# Side chains at the interface of a PucR minibinder

A phenylalanine in an N-terminal loop, beside a helix bearing methionine, leucine and arginine side chains, marks the binding site on this target, a PucR C-terminal helix-turn-helix domain-containing protein from Eubacteriales. All structures and binding outcomes here are computed rather than measured.

Target sequence: MSESSRTFCHPKIQFLLDYDKKHHSEFAYTLYMYLTHERNLAATSEAMDMHRTSLVYRFKKINTLIGEDFDDYRERMCLILSYEMNRPTA

Starting 64-residue minibinder: MSKEEAIKRLKELYGQIGEGNPPQLKEAVKKLIEKLEKLENFSKEYEEKTKTIIEIIEELIANQ

This is the structural model for those sequences.
């Protein structure tokens, strides 16, 4: 059990995955959907079947936890890849 | 894309991951190849996710 995860996982994704387990939330999935839907809140809310205002409130919390600057293309790719490789469901 | 095509592509990408990328990326790609080699069924969902992963790795290599 001392063997930690050996998968590629960006710290922001690891933090959100751990947070989601503790609080029964979907913040890692929500960020992933945002990054894979052009960082467009309307497209993201539509894809997740959520009201836009609900998604905005969720992102305010996510931004508090991990920051809101996703302008760096390489970081975005690493975040998306990290979620795909470490997502809770198979 | 078939499972065999995905594995072949991932092996090619594995060899192209250089110093511009974290060493953990290369290890993660190796583990993905091993997982795919053991996978009995390559569902459409897995195929789509694998294609997305391949595209991301290609982008990371192109910009390393």
């Amino acid at each position: 059990m001392s063997e930690s995860s050996r998968t590629f996982c960006h710290p922001k994704i690891q933090f959100l995955l751990d947070y989601d387990k503790k609080h029964h939330s979907e913040f890692a999935y929500t960020l992933y959907m945002y990054l894979t839907h052009e960082r467009n809140l309307a497209a993201t809310s539509e894809a997740m079947d959520m009201h836009r205002t609900s998604l905005v409130y969720r992102f305010k919390k996510i931004n508090t936890l991990i920051g809101e600057d996703f302008d760096d293309y390489r970081e975005r790719m690493c975040l998306i890849l990290s979620y795909e490789m470490n997502r809770p469901t198979a | 894309m078939s499972k065999e095509e995905a594995i072949k592509r991932l092996k090619e990408l594995y060899g192209q991951i250089g110093e511009g990328n974290p060493p953990q990326l290369k290890e993660a790609v190796k583990k993905l190849i091993e997982k795919l080699e053991k996978l009995e069924n390559f569902s459409k969902e897995y195929e789509e996710k694998t294609k997305t992963i391949i595209e991301i790795i290609e982008e990371l290599i192109a910009n390393q």

Each round makes replacements in the working design, the best binder so far. Residues belong to the binder unless marked as the target's.

## Round 1: p.Ala28Arg and p.Gln64Ile

Would this variant be expected to bind better or worse than the starting design?

Prediction: Worse, so the starting design stays. Ala28 in helix 2 rests against target Phe8 and Met85, while terminal Gln64 grazes target Arg74. A long, charged arginine may suit that nonpolar patch poorly, but the variant cannot be placed reliably.

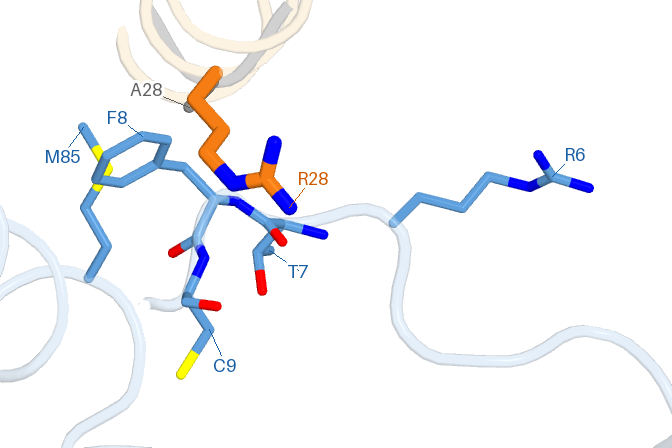
p.Ala28Arg overlaid on the earlier pose near target Phe8 and Met85, with the old side chain gray, the new orange and target residues blue. These views use one predicted model apiece and draw its polar contacts as dashes; some don't hold up in repeat predictions, and the text doesn't count them.

## Round 2: p.Asn21Glu and p.Lys49Asp

Is this variant predicted to bind more strongly?

Prediction: No, it appears to bind more weakly and is dropped. Loop residue Asn21 hydrogen-bonds to target Arg74, and Lys49 in helix 3 brushes target Glu84 and Arg87. Aspartate might repel that glutamate, though no dependable pose confirms it.

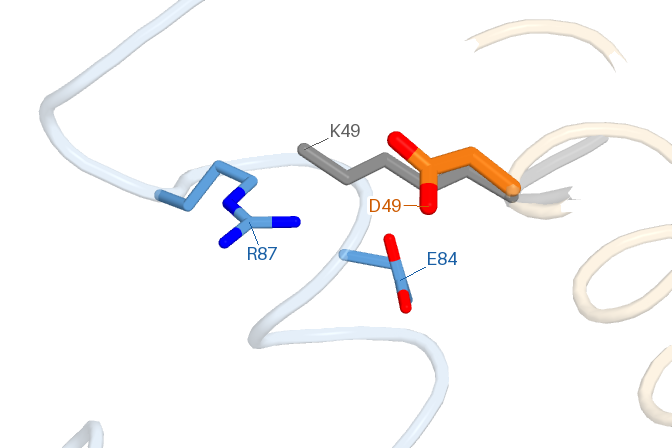
p.Lys49Asp overlaid on the earlier pose, with target Glu84 and Arg87.

## Round 3: p.Asn21Met and p.Gln24Gly

Do these replacements compromise predicted recognition of the target?

Prediction: No, recognition improves greatly, and both enter the working design. Met21 gives up the hydrogen bond to target Arg74, and Gly24, like the glutamine, only skims target Phe8. The gains lie nearby: Pro22 now meets target Phe8, and Leu25 reaches target Leu81 and Met85. The altered loop may let these nonpolar neighbors settle closer.

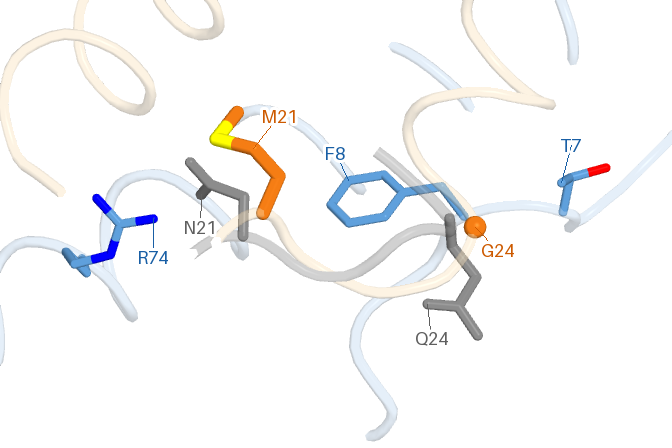
p.Gln24Gly and p.Asn21Met with target Thr7, Phe8 and Arg74.

## Round 4: p.Gly24Tyr and p.Leu60Phe

Is this pair expected to enhance or reduce affinity?

Prediction: To reduce it sharply, so neither is kept. Tyr24 contacts target Phe8, Arg74 and Cys78, while Phe60 in helix 3 loses leucine's backbone hydrogen bond to target Arg74. The binder shifts, and Pro22 and Leu25 leave target Phe8, suggesting that the added bulk displaces useful packing.

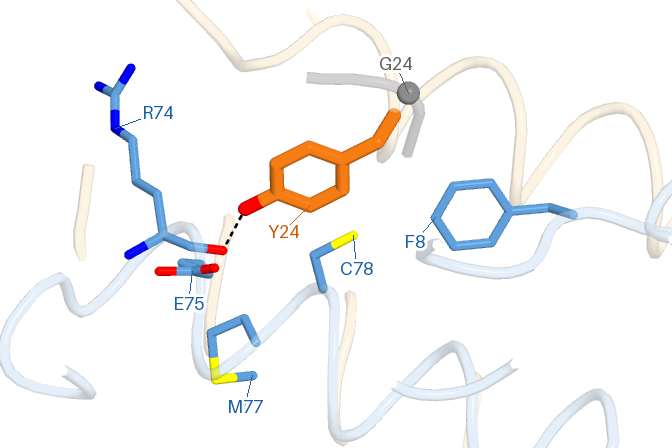
p.Gly24Tyr with target Phe8, Arg74 and Cys78, the old binder overlaid on the new pose.

## Round 5: p.Glu45Asp and p.Leu60Ile

Is this variant a stronger predicted binder than the working design?

Prediction: No, much weaker, and it is discarded. Asp45 loses a faint contact with target Arg87. Ile60 still touches target Met77 but lacks the backbone hydrogen bond to target Arg74, and Leu25 leaves target Leu81 and Met85. Isoleucine branches nearer the backbone, which may change how helix 3 sits.

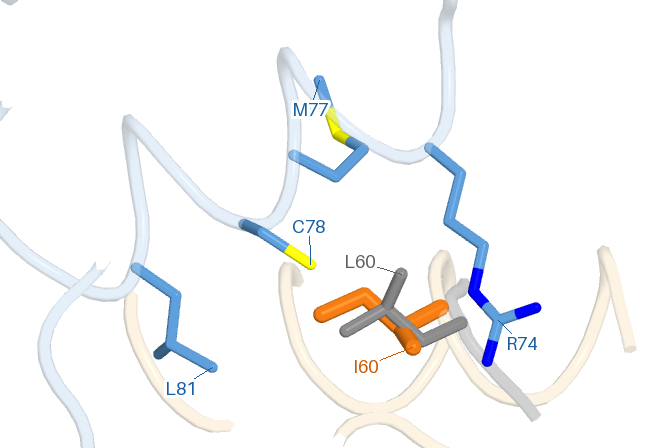
p.Leu60Ile with target Arg74, Met77 and Leu81.

## Round 6: p.Met21Phe

Would the p.Met21Phe variant be expected to bind better or worse?

Prediction: Neither; about the same, so Met21 stays. Methionine only grazes target Arg74 and phenylalanine finds no lasting partner, so neither seems to contribute much directly.

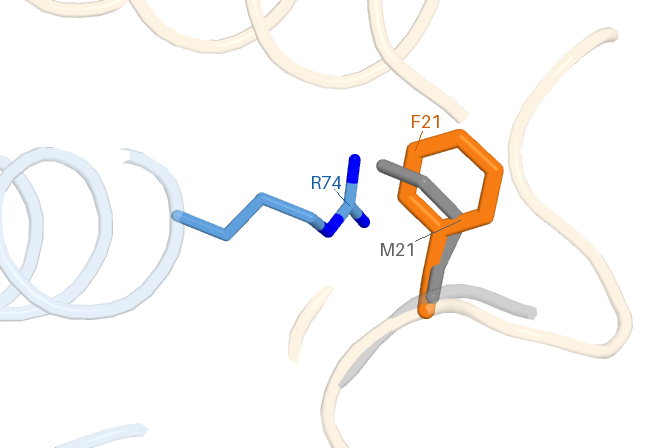
p.Met21Phe with target Arg74.

## Round 7: p.Glu45Trp and p.Glu59Asp

Is this variant predicted to bind more strongly?

Prediction: Yes, it appears to, and both replacements carry forward. Where Glu45 in helix 3 hardly reaches target Arg87, tryptophan's broad ring lies along the target's tail, from Arg87 to Ala90. Asp59 preserves the hydrogen bond to target Tyr73, making the new packing the likelier explanation.

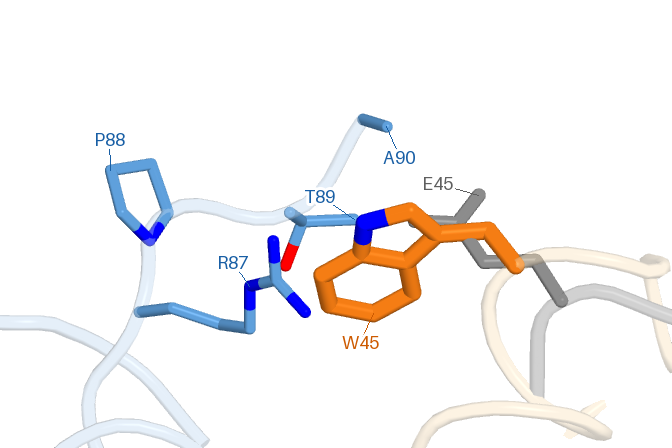
p.Glu45Trp with target Arg87, Pro88, Thr89 and Ala90.

## Round 8: p.Leu25Phe and p.Ile56Asn

Does this pair compromise modelled recognition?

Prediction: Yes, severely, and it is rejected. Leu25 in helix 2 contacts target Phe8, Leu81 and Met85; Ile56 in helix 3 covers target Met77, Ile80 and Leu81. The variant has no trustworthy pose, but the ring could crowd this hydrophobic patch, and burying a polar amide is usually costly.

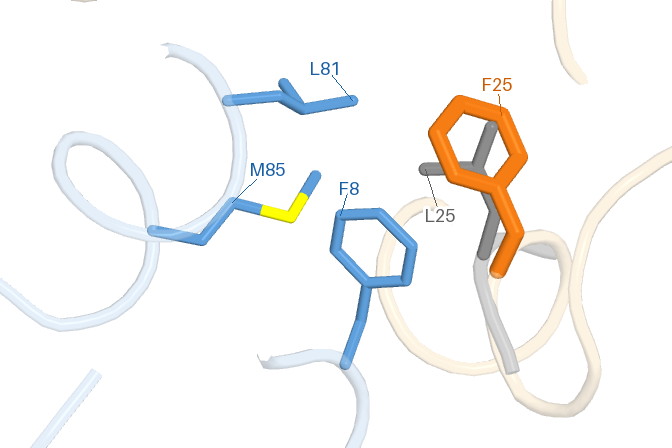
p.Leu25Phe overlaid on the earlier pose, with target Phe8, Leu81 and Met85.

## Round 9: p.Trp45Glu

Is p.Trp45Glu expected to be affinity-enhancing or affinity-reducing?

Prediction: Reducing, so Trp45 stays. Glutamate loses the ring's hold on the target's tail. Because Asp59 remains, this reversal isolates tryptophan's benefit in the current design.

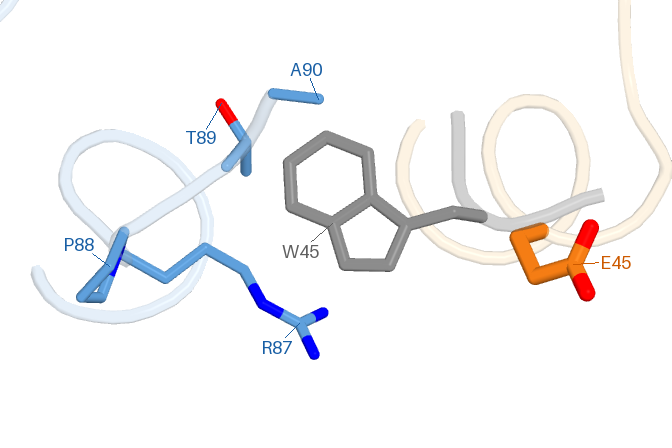
p.Trp45Glu with target Arg87 through Ala90.

## Round 10: p.Trp45Glu and p.Tyr46Ile

Is this variant modelled as a stronger binder?

Prediction: No, weaker, and the working design stands. Packing against the target's tail disappears again, along with Tyr46's light touch on target Thr89. Losing tryptophan could be explanation enough.

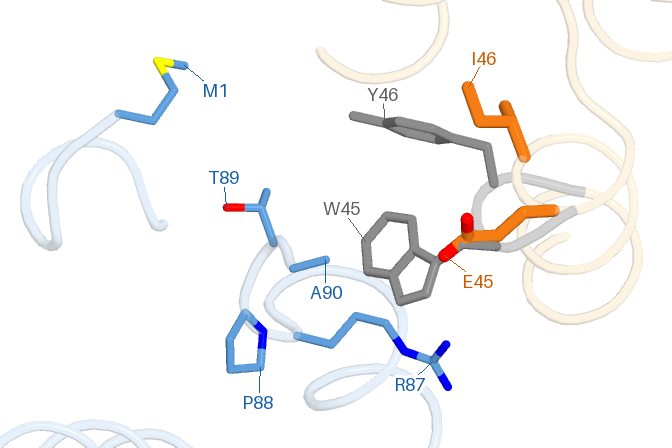
p.Trp45Glu and p.Tyr46Ile with target Arg87 through Ala90.

## Round 11: p.Ala28Val and p.Thr52Ser

Would predicted binding be better or worse with this pair?

Prediction: Far worse, so both are dropped. Ala28 now sits against target Thr7 and Met85, and Thr52 in helix 3 against target Glu84. Branched valine may fit badly, or serine may sacrifice packing; the variant's placement is too uncertain to tell.

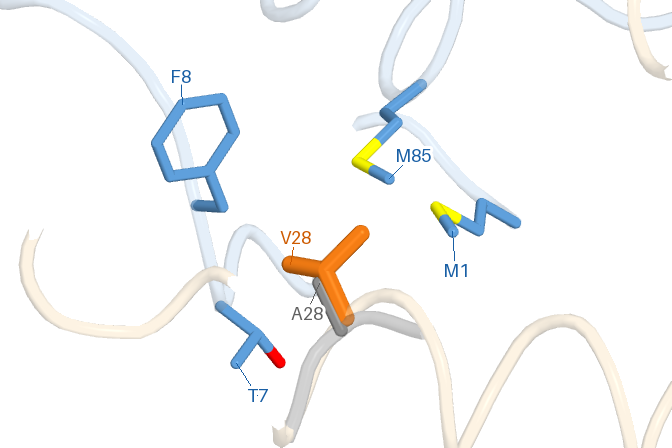
p.Ala28Val overlaid on the earlier pose, with target Thr7, Phe8 and Met85.

## Round 12: p.Thr52Asp and p.Ile56Val

Is this variant predicted to bind more strongly?

Prediction: No, it appears much weaker and is set aside. Aspartate would put negative charge beside target Glu84, and valine would offer less surface to target Met77, Ile80 and Leu81. Without a reliable pose, both explanations remain tentative.

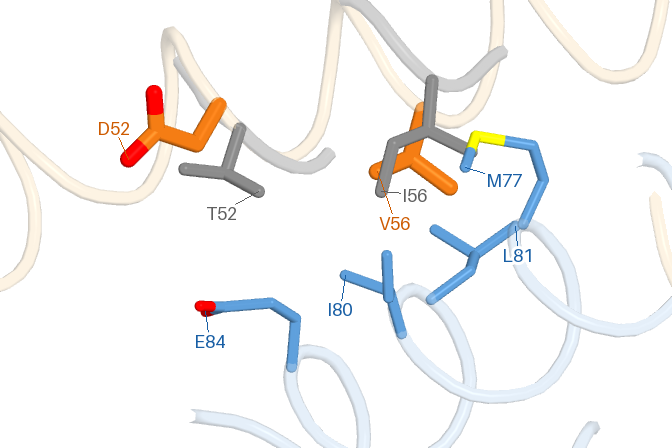
p.Ile56Val and p.Thr52Asp overlaid on the earlier pose, with target Met77, Ile80, Leu81 and Glu84.

## Round 13: p.Ala28Asn

Does p.Ala28Asn compromise predicted recognition?

Prediction: No, recognition improves, and Asn28 joins the working design. It keeps alanine's contacts with target Thr7 and Met85, adding packing against target Phe8 and a hydrogen bond to that residue's backbone. Glu27 and Lys31 also gain contacts along the target's loop, although Leu25 leaves target Phe8 and Trp45 leaves target Pro88. A compact amide seems well matched to the loop's available backbone.

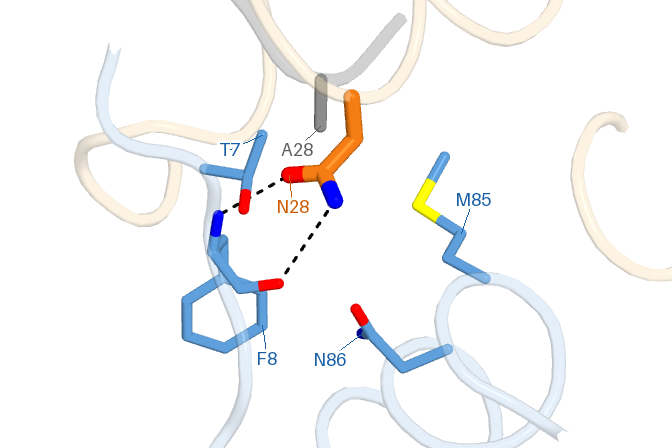
p.Ala28Asn with target Thr7, Phe8 and Met85.

## Round 14: p.Ile57Thr and p.Leu60Ile

Are these replacements expected to raise or lower affinity?

Prediction: To lower it greatly, so neither stays. The binder adopts a different pose, with smaller, polar Thr57 losing isoleucine's contact with target Leu81. Ile60 again lacks the backbone hydrogen bond to target Arg74. Either loss could matter.

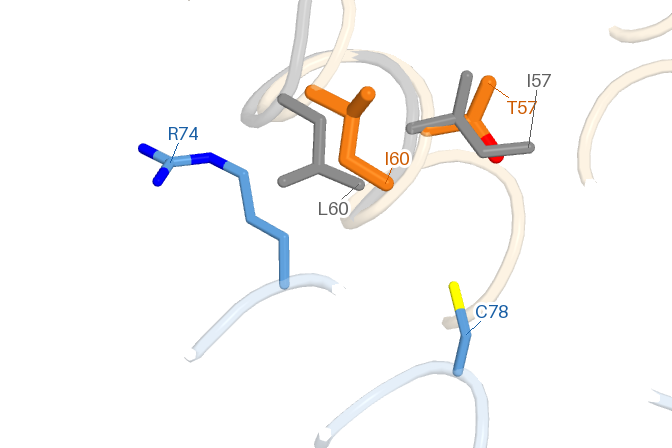
p.Leu60Ile and p.Ile57Thr with target Arg74 and Cys78, the old binder overlaid on the new pose.

## Round 15: p.Trp45Glu

With Asn28 present, is the p.Trp45Glu variant a stronger predicted binder?

Prediction: No, roughly equivalent, and Trp45 remains. Tryptophan now covers only target Arg87 and Ala90, while glutamate brushes that arginine. Compared with round 9, the ring's smaller footprint and the added grip on the target's loop may make it dispensable.

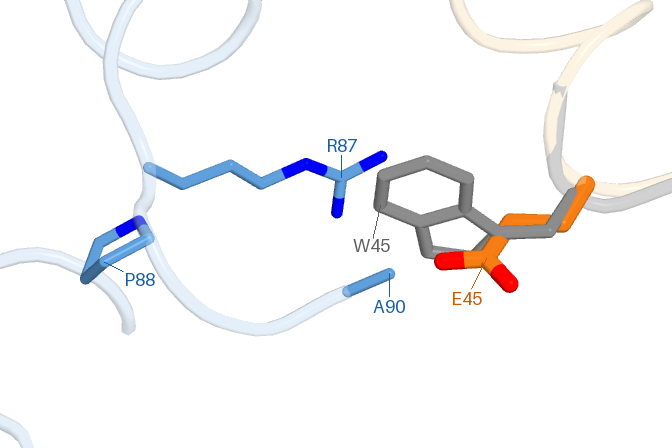
p.Trp45Glu with target Arg87, Pro88 and Ala90.

## Round 16: p.Lys31His and p.Ile57Tyr

Would this variant be expected to bind better or worse?

Prediction: Much worse, and it is not kept. Lys31 in helix 2 leans on target Thr7, and Ile57 on target Leu81. Tyrosine may be too bulky there, but no convincing pose emerges, and histidine could also contribute.

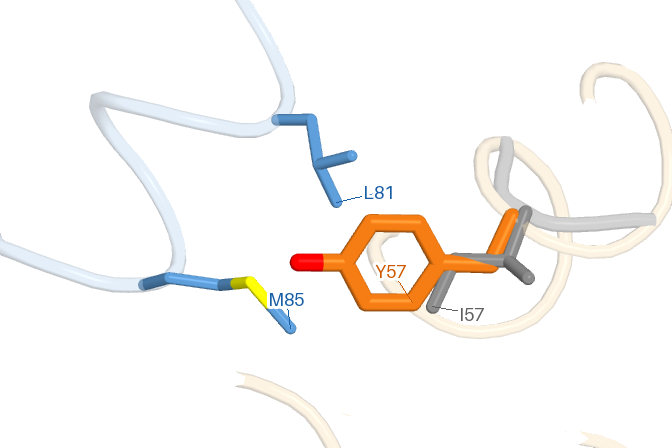
p.Ile57Tyr overlaid on the earlier pose, with target Leu81 and Met85.

## Round 17: p.Gly24Ala

Is the p.Gly24Ala variant predicted to bind more strongly?

Prediction: No, it appears far weaker, so glycine stays. In the working design, Gly24 and target Phe8 share a hydrogen bond between their backbones. Alanine merely rests against that phenylalanine, while Gly20 loses its hydrogen bond to target Arg74 and Glu27 leaves target Ser5 and Arg6. Even a methyl group may obstruct close approach or disfavor the loop's shape.

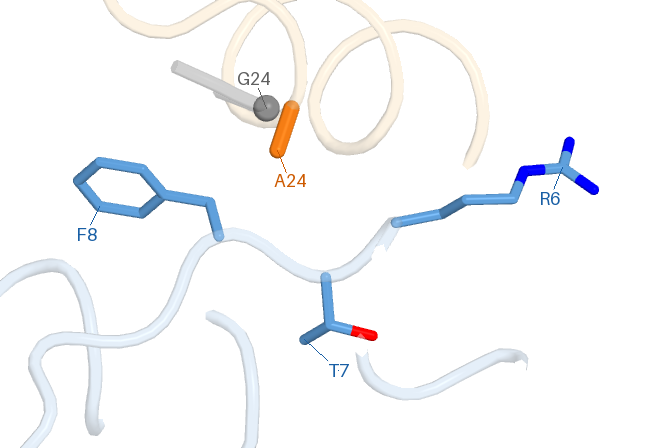
p.Gly24Ala with target Arg6, Thr7 and Phe8.

## Round 18: p.Gly24Gln and p.Trp45Glu

Does this pair compromise modelled recognition?

Prediction: Yes, heavily, and it is discarded. Gln24 trades the backbone hydrogen bond for packing against target Phe8, with the same Gly20 and Glu27 losses as alanine. A salt bridge from Glu45 to target Arg87 does not compensate. Since p.Trp45Glu alone is about neutral here, glutamine is the probable cause.

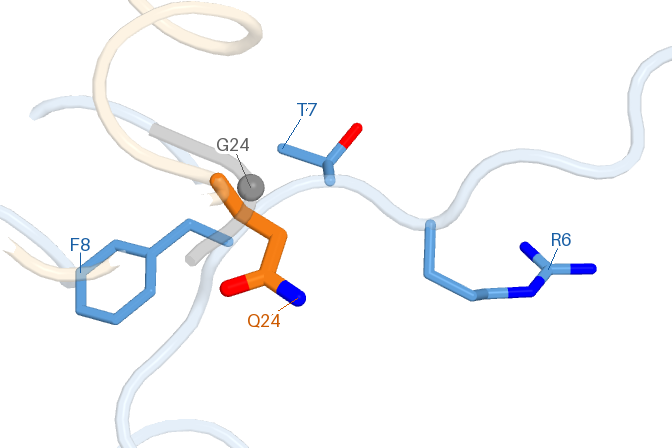
p.Gly24Gln with target Arg6, Thr7 and Phe8.

## Round 19: p.Leu25Phe and p.Ile56Leu

Is this variant a stronger predicted binder than the working design?

Prediction: No, far weaker, so neither replacement is adopted. Position 25 moves from target Leu81 and Met85 to target Phe8 and Cys78, and position 56 exchanges target Ile80 for Cys78. The binder shifts, with Pro22 and Glu27 losing contacts on the target's loop. Both replacements are hydrophobic, suggesting that shape matters too.

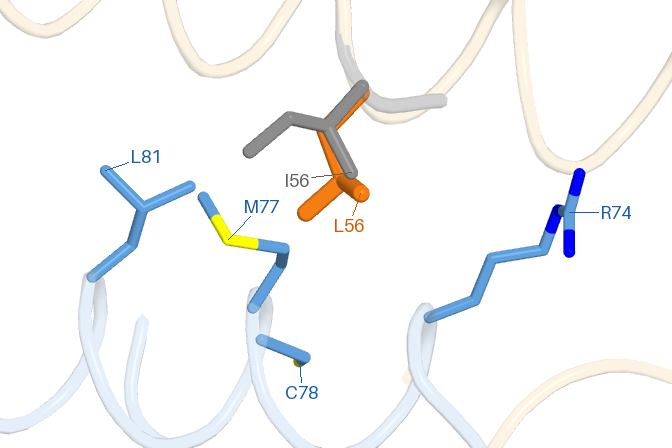
p.Ile56Leu with target Met77, Cys78 and Leu81, the old binder overlaid on the new pose.

## What does this target want from a binder?

The best design carries p.Asn21Met, p.Gln24Gly, p.Ala28Asn, p.Glu45Trp and p.Glu59Asp. It has a confidently modelled interface and is predicted to bind far better than the start.

Final sequence: MSKEEAIKRLKELYGQIGEGMPPGLKENVKKLIEKLEKLENFSKWYEEKTKTIIEIIEDLIANQ

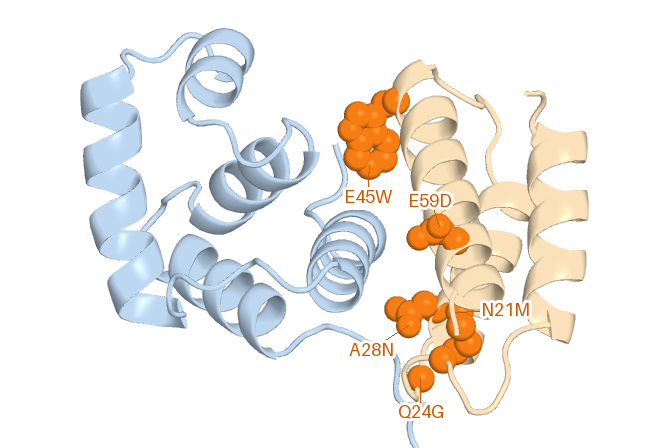
The final complex, with the target pale blue, the binder pale orange and side chains that differ from the start as orange spheres.

At target Phe8, the predictions favor hydrogen bonds to the backbone, made by glycine at position 24 and asparagine at 28, with Pro22 packing alongside. Along the target's helix, they favor aliphatic Leu25, Ile56 and Ile57 around target Leu81, where the untested Ile53 also sits. Thr52 meets target Glu84, Leu60 engages target Arg74, and either acidic residue at 59 hydrogen-bonds to target Tyr73. Tryptophan at 45 helps before Asn28 arrives but appears optional afterward, and position 21 accepts methionine or phenylalanine.

The predictions argue most clearly against adding a side chain at 24. They also disfavor aromatic rings at 25, 57 and 60, smaller or polar residues at 56 and 57, arginine or valine at 28, aspartate at 52 and isoleucine at 60, although these warnings rest on paired replacements.